# Fitting a helical minibinder to a DUF1330 protein

A glycine sits in a helix of the target, a DUF1330 domain-containing protein from a Dehalococcoidia bacterium. Having no side chain, it leaves the backbone open to approach, and nearby alanines keep the surrounding surface low. Beside this helix run a strand and an acidic loop. An 83-residue minibinder meets the site with its second and third helices.

Target sequence: MAAYVLAQGRVEDREKLNQYLAGAGATLAPHNAKVLAFTEDPEVVEGEVPNNRFVLIEFPDVEMARAWYNSDGYAAVRGLRIESTPGTLVILEGMG

Starting binder sequence: SRIRRRILRTLRRERRRLKRRIRRVKRNGGSKKAIQRQLIRIFRMRMALFQAVKDDGGDDEELIEEIAEVGLELLDELFEEEN

Predicted complex (target, then binder):
């Protein structure tokens, strides 16, 4: 059953975020990740949304999403995302 | 290898194409929509090349690093302030 990572945050440090983006891309393919959507300019249809960066990533299952997040490759760069773009990263189990 | 050489040639071609697009976007005012489109283009190029590396065995660290370095160059240029 597919799993989804929904990451969102507010970009506060462009240089550090760019370093994260440069390093993080290589971590995705080994875990069969597929980026379904990525924006730094979301269309707000309803409500107040403080975050300006959204990423939706599909993984084969929850175990692979966890393995990606905890992988050595991602661990080496995930601090750059957290520091540059405070927000949230959640794993959602798909409905099939 | 032949596949490594093809990946490098694609990377060089896409780097040139994306730099031209980024320069045009910035000359035209750099709207959020236009910048967002370039972010997606940079991302798609890099993911396709990382997938090609994975398909070719996945262990060419130098090639992975070069793809990442070009990505950083393009991202930095996209967000560089014009004076």

All structures and outcomes here are computed predictions, plausible but untested by experiment. Each mutant adds binder substitutions to the working design, the best one so far.

## The target helix and the acidic loop

The first mutant combines Lys33Met and Leu75Gln. Lys33, on helix 2, only grazes target Asp41, while Leu75, on helix 3, rests against target Asn18 and Leu21. The modelled interface deteriorates sharply. Met33 remains peripheral, and Gln75 keeps both neighbours and hydrogen-bonds to the Asn18 backbone. A polar amide may be a poor partner for Leu21, although neither substitution is tested alone.

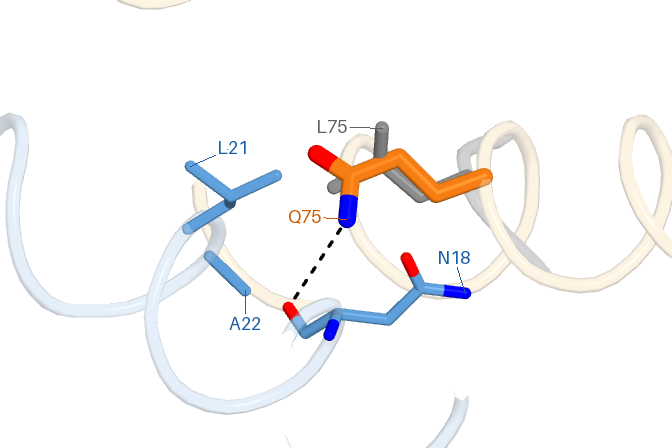
Leu75Gln beside target Asn18, Leu21 and Ala22, with the old side chain gray, the new one orange and target residues blue. These views use one predicted model apiece and draw its polar contacts as dashes; the text goes by what most predictions agree on, which may be fewer bonds.

Lys32Pro replaces a helix 2 lysine that lies against target Asp41. Predicted affinity is essentially unchanged, and the lysine stays. Proline hardly reaches Asp41, which suggests that this contact contributes little.

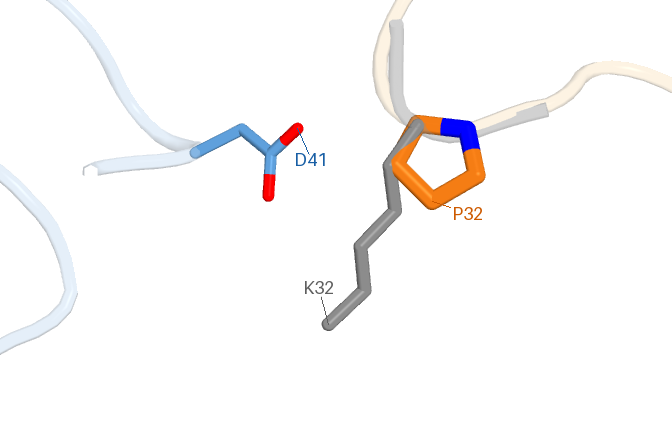
Lys32Pro beside target Asp41.

Met47Lys and Asp76Lys come together. Met47 covers target Gly25, the exposed glycine, and Asp76 hydrogen-bonds to target Asn18. This mutant underperforms badly in silico and cannot be placed reliably on the target. Burying a charge over the glycine could be costly, as could disturbing the bond to Asn18.

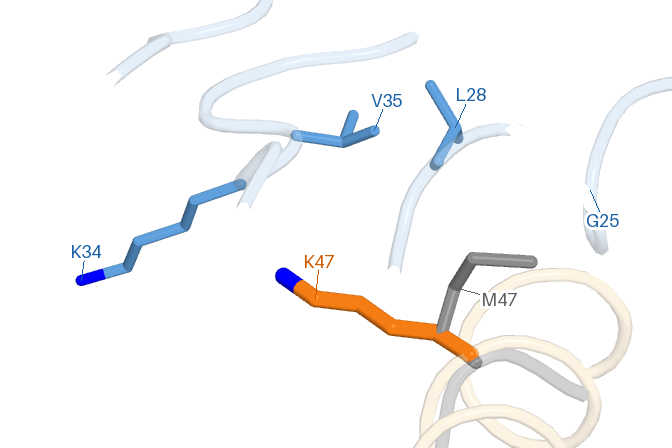
Met47Lys, overlaid on the earlier design's pose, near target Gly25, Leu28, Lys34 and Val35.

Ala68Ser adds a hydroxyl to a helix 3 residue that just brushes target Ala22. It is expected to enhance affinity, and the mutant becomes the working design. Ser68 hydrogen-bonds to the Ala22 backbone, so the gain probably comes from making contact where alanine falls short.

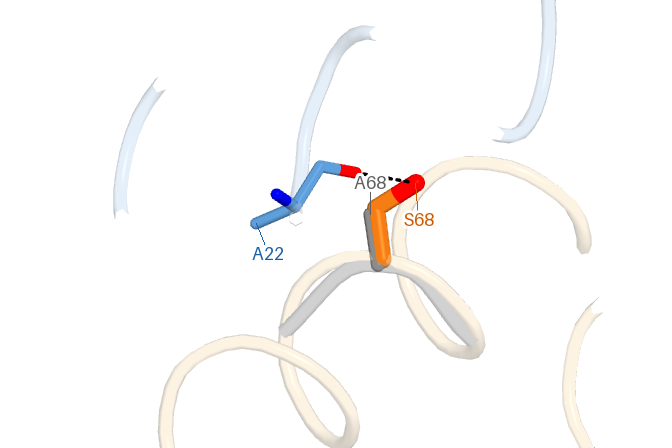
Ala68Ser beside target Ala22.

## Along the binder's second helix

Phe43Leu shrinks a side chain lying on the target strand at Val35 and Phe38. Alongside it, Lys54Asp reverses the charge of a residue that hydrogen-bonds to target Asn32 and the backbone of target Ala29. Predicted affinity falls steeply, and no dependable binding arrangement emerges. Aspartate cannot donate lysine's hydrogen bonds and leucine offers less surface than phenylalanine, so either could be responsible.

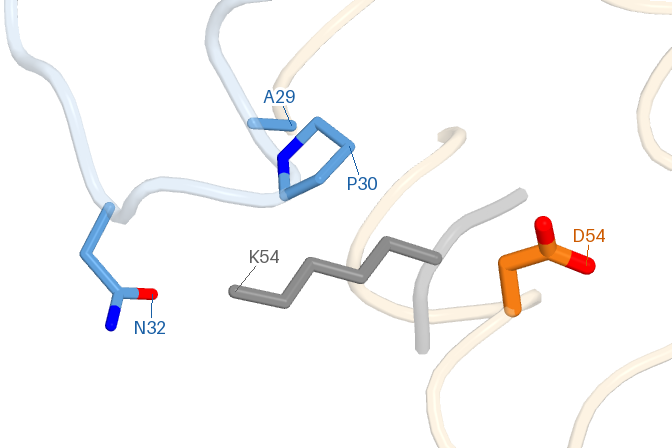
Lys54Asp, overlaid on the earlier design's pose, near target Ala29, Pro30 and Asn32.

Lys32Tyr changes the neighbour of target Asp41, and Ile64Leu reshapes a helix 3 residue that skims target Ala26. The pair is expected to reduce affinity greatly. The binder's placement becomes uncertain, leaving no trustworthy contacts to explain the loss.

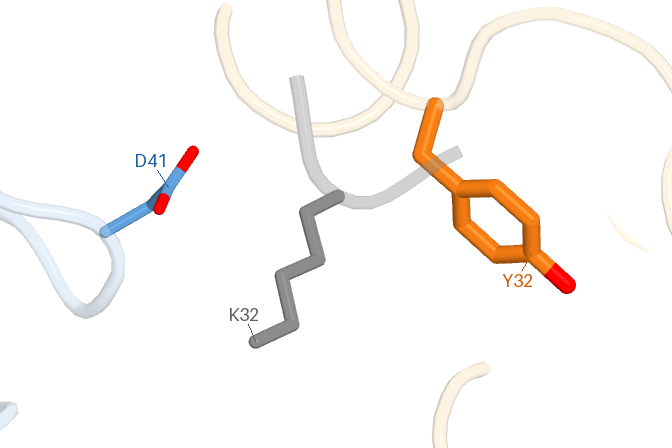
Lys32Tyr, overlaid on the earlier design's pose, near target Asp41.

## The surface around target Gly25

Phe50Trp enlarges the ring covering target Gly25 and Ala26, while Ser68Asp replaces the serine bonded to target Ala22. In silico, the mutant underperforms by a wide margin. Trp50 covers the same residues, but binder Met47 loses its contact with Gly25, and Asp68 touches Ala22 without a hydrogen bond. Crowding by the larger ring and a carboxylate near a backbone carbonyl are both plausible causes.

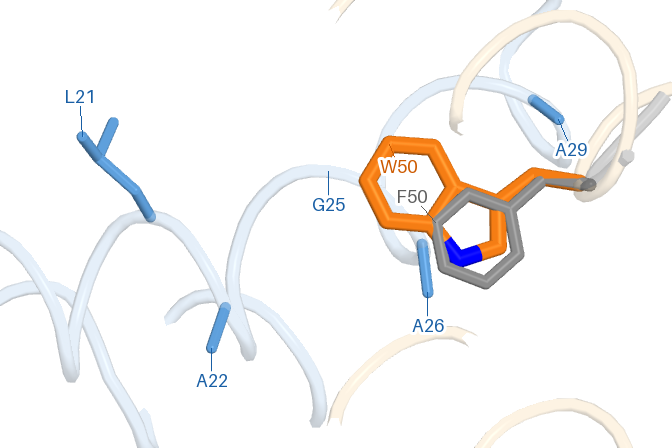
Phe50Trp among target Leu21, Ala22, Gly25, Ala26 and Ala29.

Phe50Met, on its own, exchanges that ring over target Gly25 and Ala26 for a flexible chain. The modelled interface deteriorates markedly, so phenylalanine stays. Met50 keeps only Ala26, while binder Met47 gains target Leu28. A long, flexible side chain may settle poorly on this shallow surface.

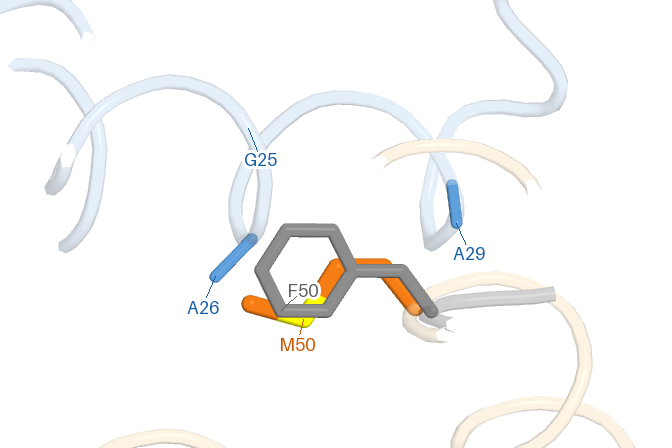
Phe50Met beside target Gly25, Ala26 and Ala29.

## The strand edge and the neighbouring helix

Gln36Asn shortens a residue that hydrogen-bonds to target Thr39 and the backbones of target Phe38 and Glu40. With it, Arg46Ile removes an arginine bonded to the target backbone at Leu21 and Ala22. The mutant outperforms the working design in silico, and both substitutions are carried forward. Asn36 keeps the Thr39 and Glu40 bonds and nestles against target Glu40 and Asp41. Ile46 scarcely reaches the target, binder Lys54 loses its bond to target Ala29, and binder Leu72 leaves Ala22. A closer fit at the loop, or removal of a partly buried charge, may outweigh these losses.

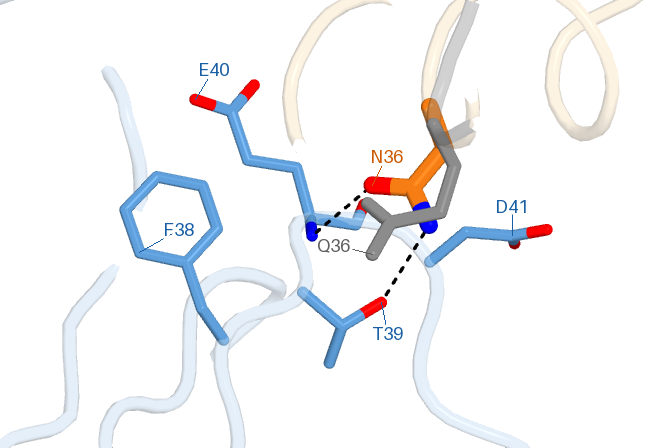
Gln36Asn beside target Phe38, Thr39, Glu40 and Asp41.

Ile40Gln puts an amide where the binder leans on target Phe38. The modelled interface holds level, and isoleucine is retained. Gln40 hydrogen-bonds to the Phe38 backbone, apparently an even trade for the nonpolar contact.

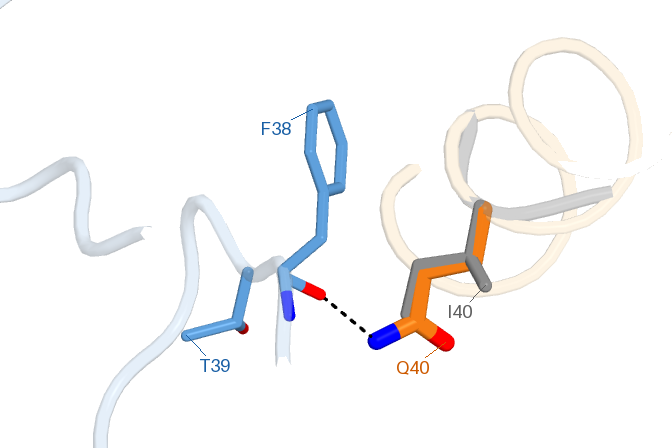
Ile40Gln beside target Phe38 and Thr39.

Phe50Val replaces the ring over target Gly25 and Ala26 with a small, branched side chain. Expected affinity barely moves, and Phe50 remains. Like methionine, valine keeps only Ala26, so the contacts do not explain their different outcomes. Valine's rigidity may matter, or the intervening substitutions at binder positions 36 and 46 may make the ring less important.

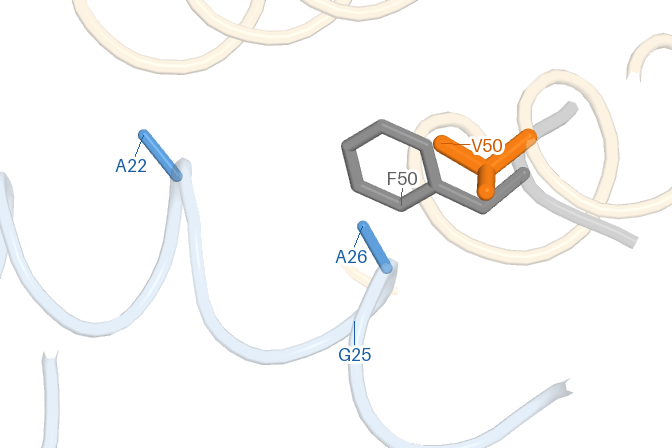
Phe50Val beside target Ala22, Gly25 and Ala26.

## The binder's third helix and the rim

Gly71Phe and Leu72Tyr add two rings to helix 3. Gly71 is barely within reach of target Ala22, and Leu72 lies on target Asn18 and Gln19. The mutant ties in silico and is not adopted. Phe71 covers target Leu21 and Ala22, Tyr72 spreads along the target helix and hydrogen-bonds to its Glu15, and binder Lys54 regains its bond to target Ala29. However, binder Leu75 and Asp76 lose their bonds to Asn18, and Asp76 sits near the like-charged Glu15. The gains and losses probably cancel.

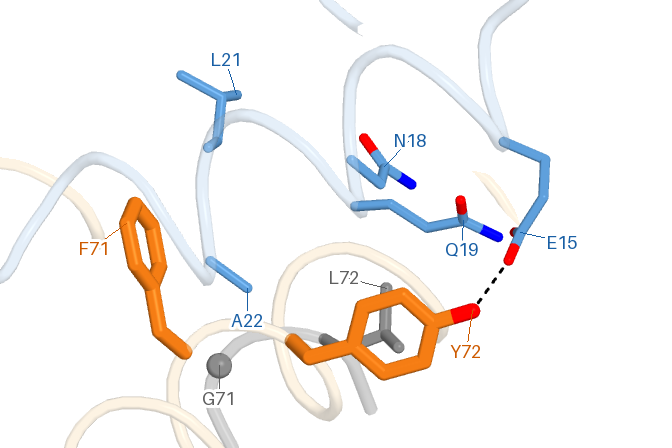
Gly71Phe and Leu72Tyr beside target Glu15, Asn18, Gln19, Leu21 and Ala22.

Lys32Ser trims the side chain against target Asp41, and Ser68Lys lengthens the one bonded to target Ala22. No real change in affinity is predicted, and neither is kept. Ser32 hardly meets Asp41. Lys68 gives up the hydrogen bond but reaches target Gly23, and binder Leu75 picks up Ala22, which may compensate.

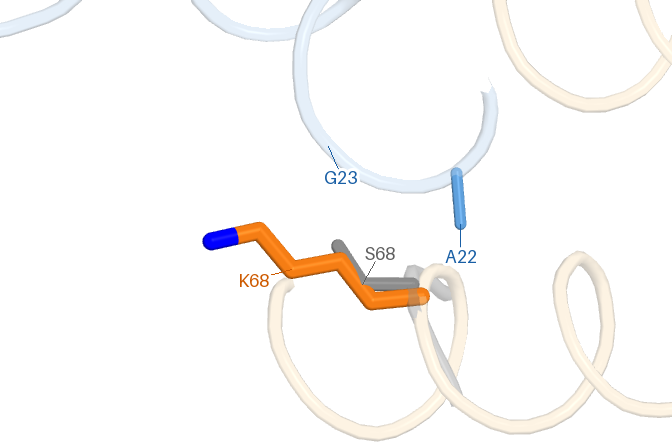
Ser68Lys beside target Ala22 and Gly23.

Leu39Val and Phe79Leu both reduce bulk. Leu39 sits on target Phe38 and Glu40, and Phe79 lies along target Arg14. Together they are expected to reduce affinity substantially. Val39 loses Glu40, binder Lys32 comes away from target Asp41, and Leu79 still touches Arg14. Valine's shorter reach may be the cause, or arginine may prefer an aromatic partner.

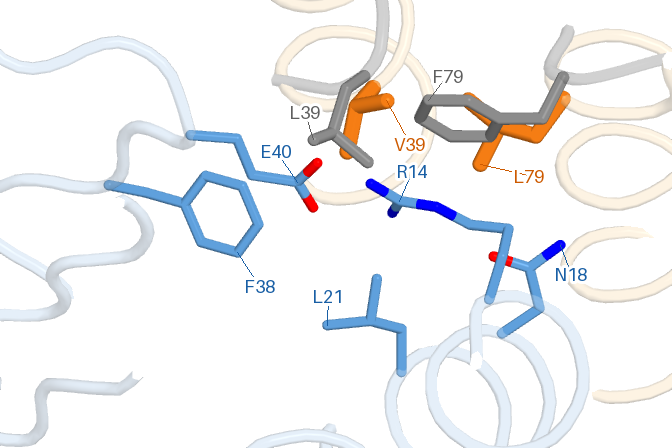
Leu39Val and Phe79Leu with target Arg14, Asn18, Leu21, Phe38 and Glu40.

## The nonpolar surface from target Leu21 to Phe38

Ile46Leu and Met47Leu alter adjacent helix 2 residues. Ile46 grazes target Leu21 and Ala22, while Met47 now contacts target Gly25 and Leu28. The modelled interface improves, and both leucines join the working design. Leu46 still makes only glancing contact, whereas Leu47 shifts to Val35 on the target strand. That nonpolar pairing may help, as may leucine's greater helix propensity compared with isoleucine.

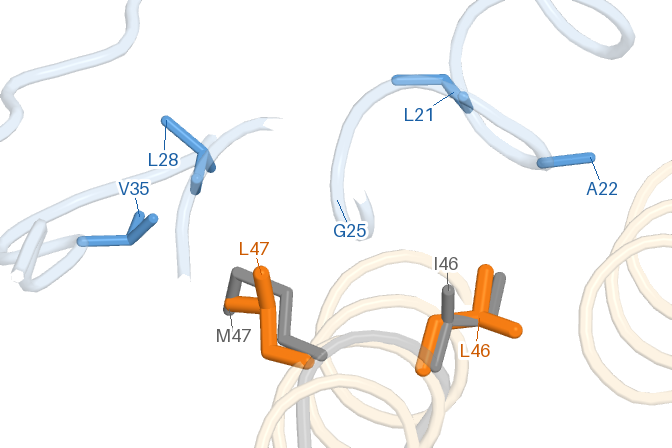
Ile46Leu and Met47Leu among target Leu21, Ala22, Gly25, Leu28 and Val35.

Gln51Val changes a residue that skims target Ala29, and Leu75Met changes one resting on target Asn18 and Leu21. The mutant performs about equally in silico and is set aside. Val51 stays marginal. Met75 loses the backbone hydrogen bond to Asn18 but adds target Ala22, and binder Phe43 gains Leu21, perhaps balancing the loss.

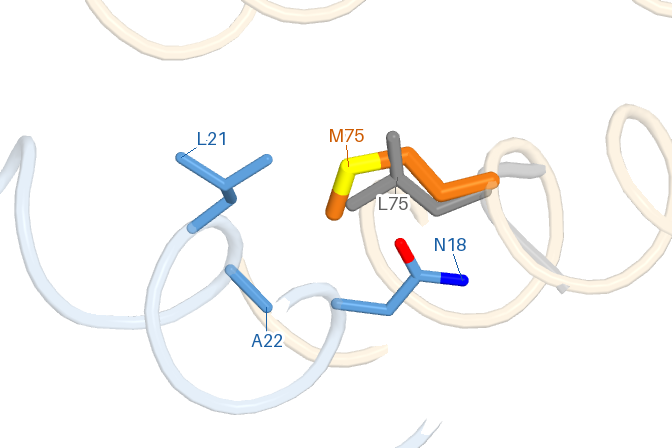
Leu75Met beside target Asn18, Leu21 and Ala22.

Ile40Val takes one carbon from a side chain touching target Phe38. Predicted affinity holds steady, and Ile40 stays. Valine still reaches Phe38, so the extra carbon seems dispensable.

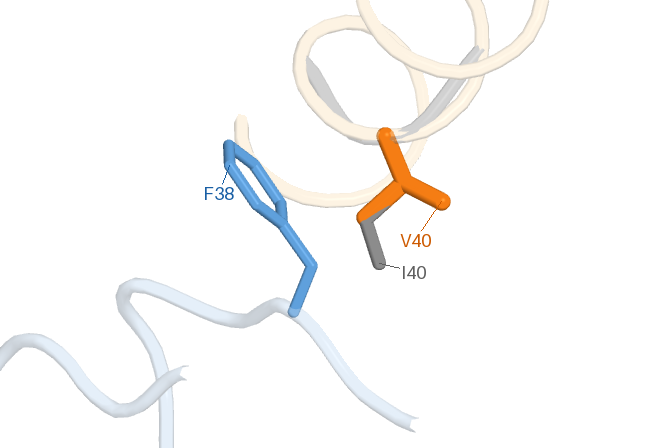
Ile40Val beside target Phe38.

Leu75Tyr introduces a ring where leucine meets target Asn18 and Leu21. The modelled interface is about as good as before, and leucine is kept. Tyr75 touches both residues without the backbone hydrogen bond, and binder Leu47 gains target Gly25. Nonpolar bulk probably matters more here than exact shape.

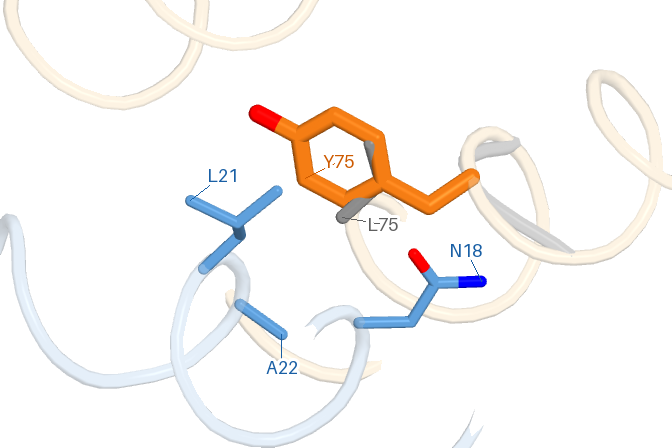
Leu75Tyr beside target Asn18, Leu21 and Ala22.

## The whole interface

The best design carries Gln36Asn, Arg46Leu, Met47Leu and Ala68Ser. It far outperforms the starting binder in silico, and its interface is predicted with confidence.

Final binder sequence: SRIRRRILRTLRRERRRLKRRIRRVKRNGGSKKAINRQLIRIFRMLLALFQAVKDDGGDDEELIEEISEVGLELLDELFEEEN

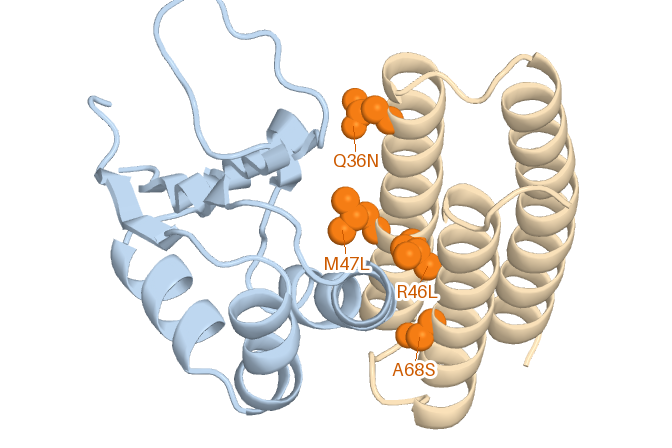
The final complex, with the target pale blue, the binder pale orange and side chains that differ from the start as orange spheres.

The predictions favor a nonpolar face on binder helix 2: Leu39, Ile40 and Phe43 against target Phe38, Leu47 against target Val35, and Phe50 over target Gly25 and Ala26. Leucine is favored beside them at position 46, although positions 36, 46 and 47 change only in paired substitutions. On helix 3, Leu72, Leu75 and Phe79 follow the target helix from Arg14 to Leu21, and position 75 accepts several large, mostly nonpolar side chains.

Around this face, the predictions favor short polar side chains: binder Asn36 at target Thr39 and Glu40, Ser68 at the target's Ala22 backbone, and Asp76 at target Asn18. Position 40 is tolerant, and added rings at 71 and 72 bring no net gain.

The clearest thing to avoid is methionine at binder position 50, though valine is tolerated there in a later design. With less certainty, because the evidence comes from pairs, the predictions also disfavor lysine at 47, glutamine at 75, aspartate at 68, charge reversals at 54 and 76, large rings such as tyrosine at 32 or tryptophan at 50, and smaller side chains at 39, 43 and 79.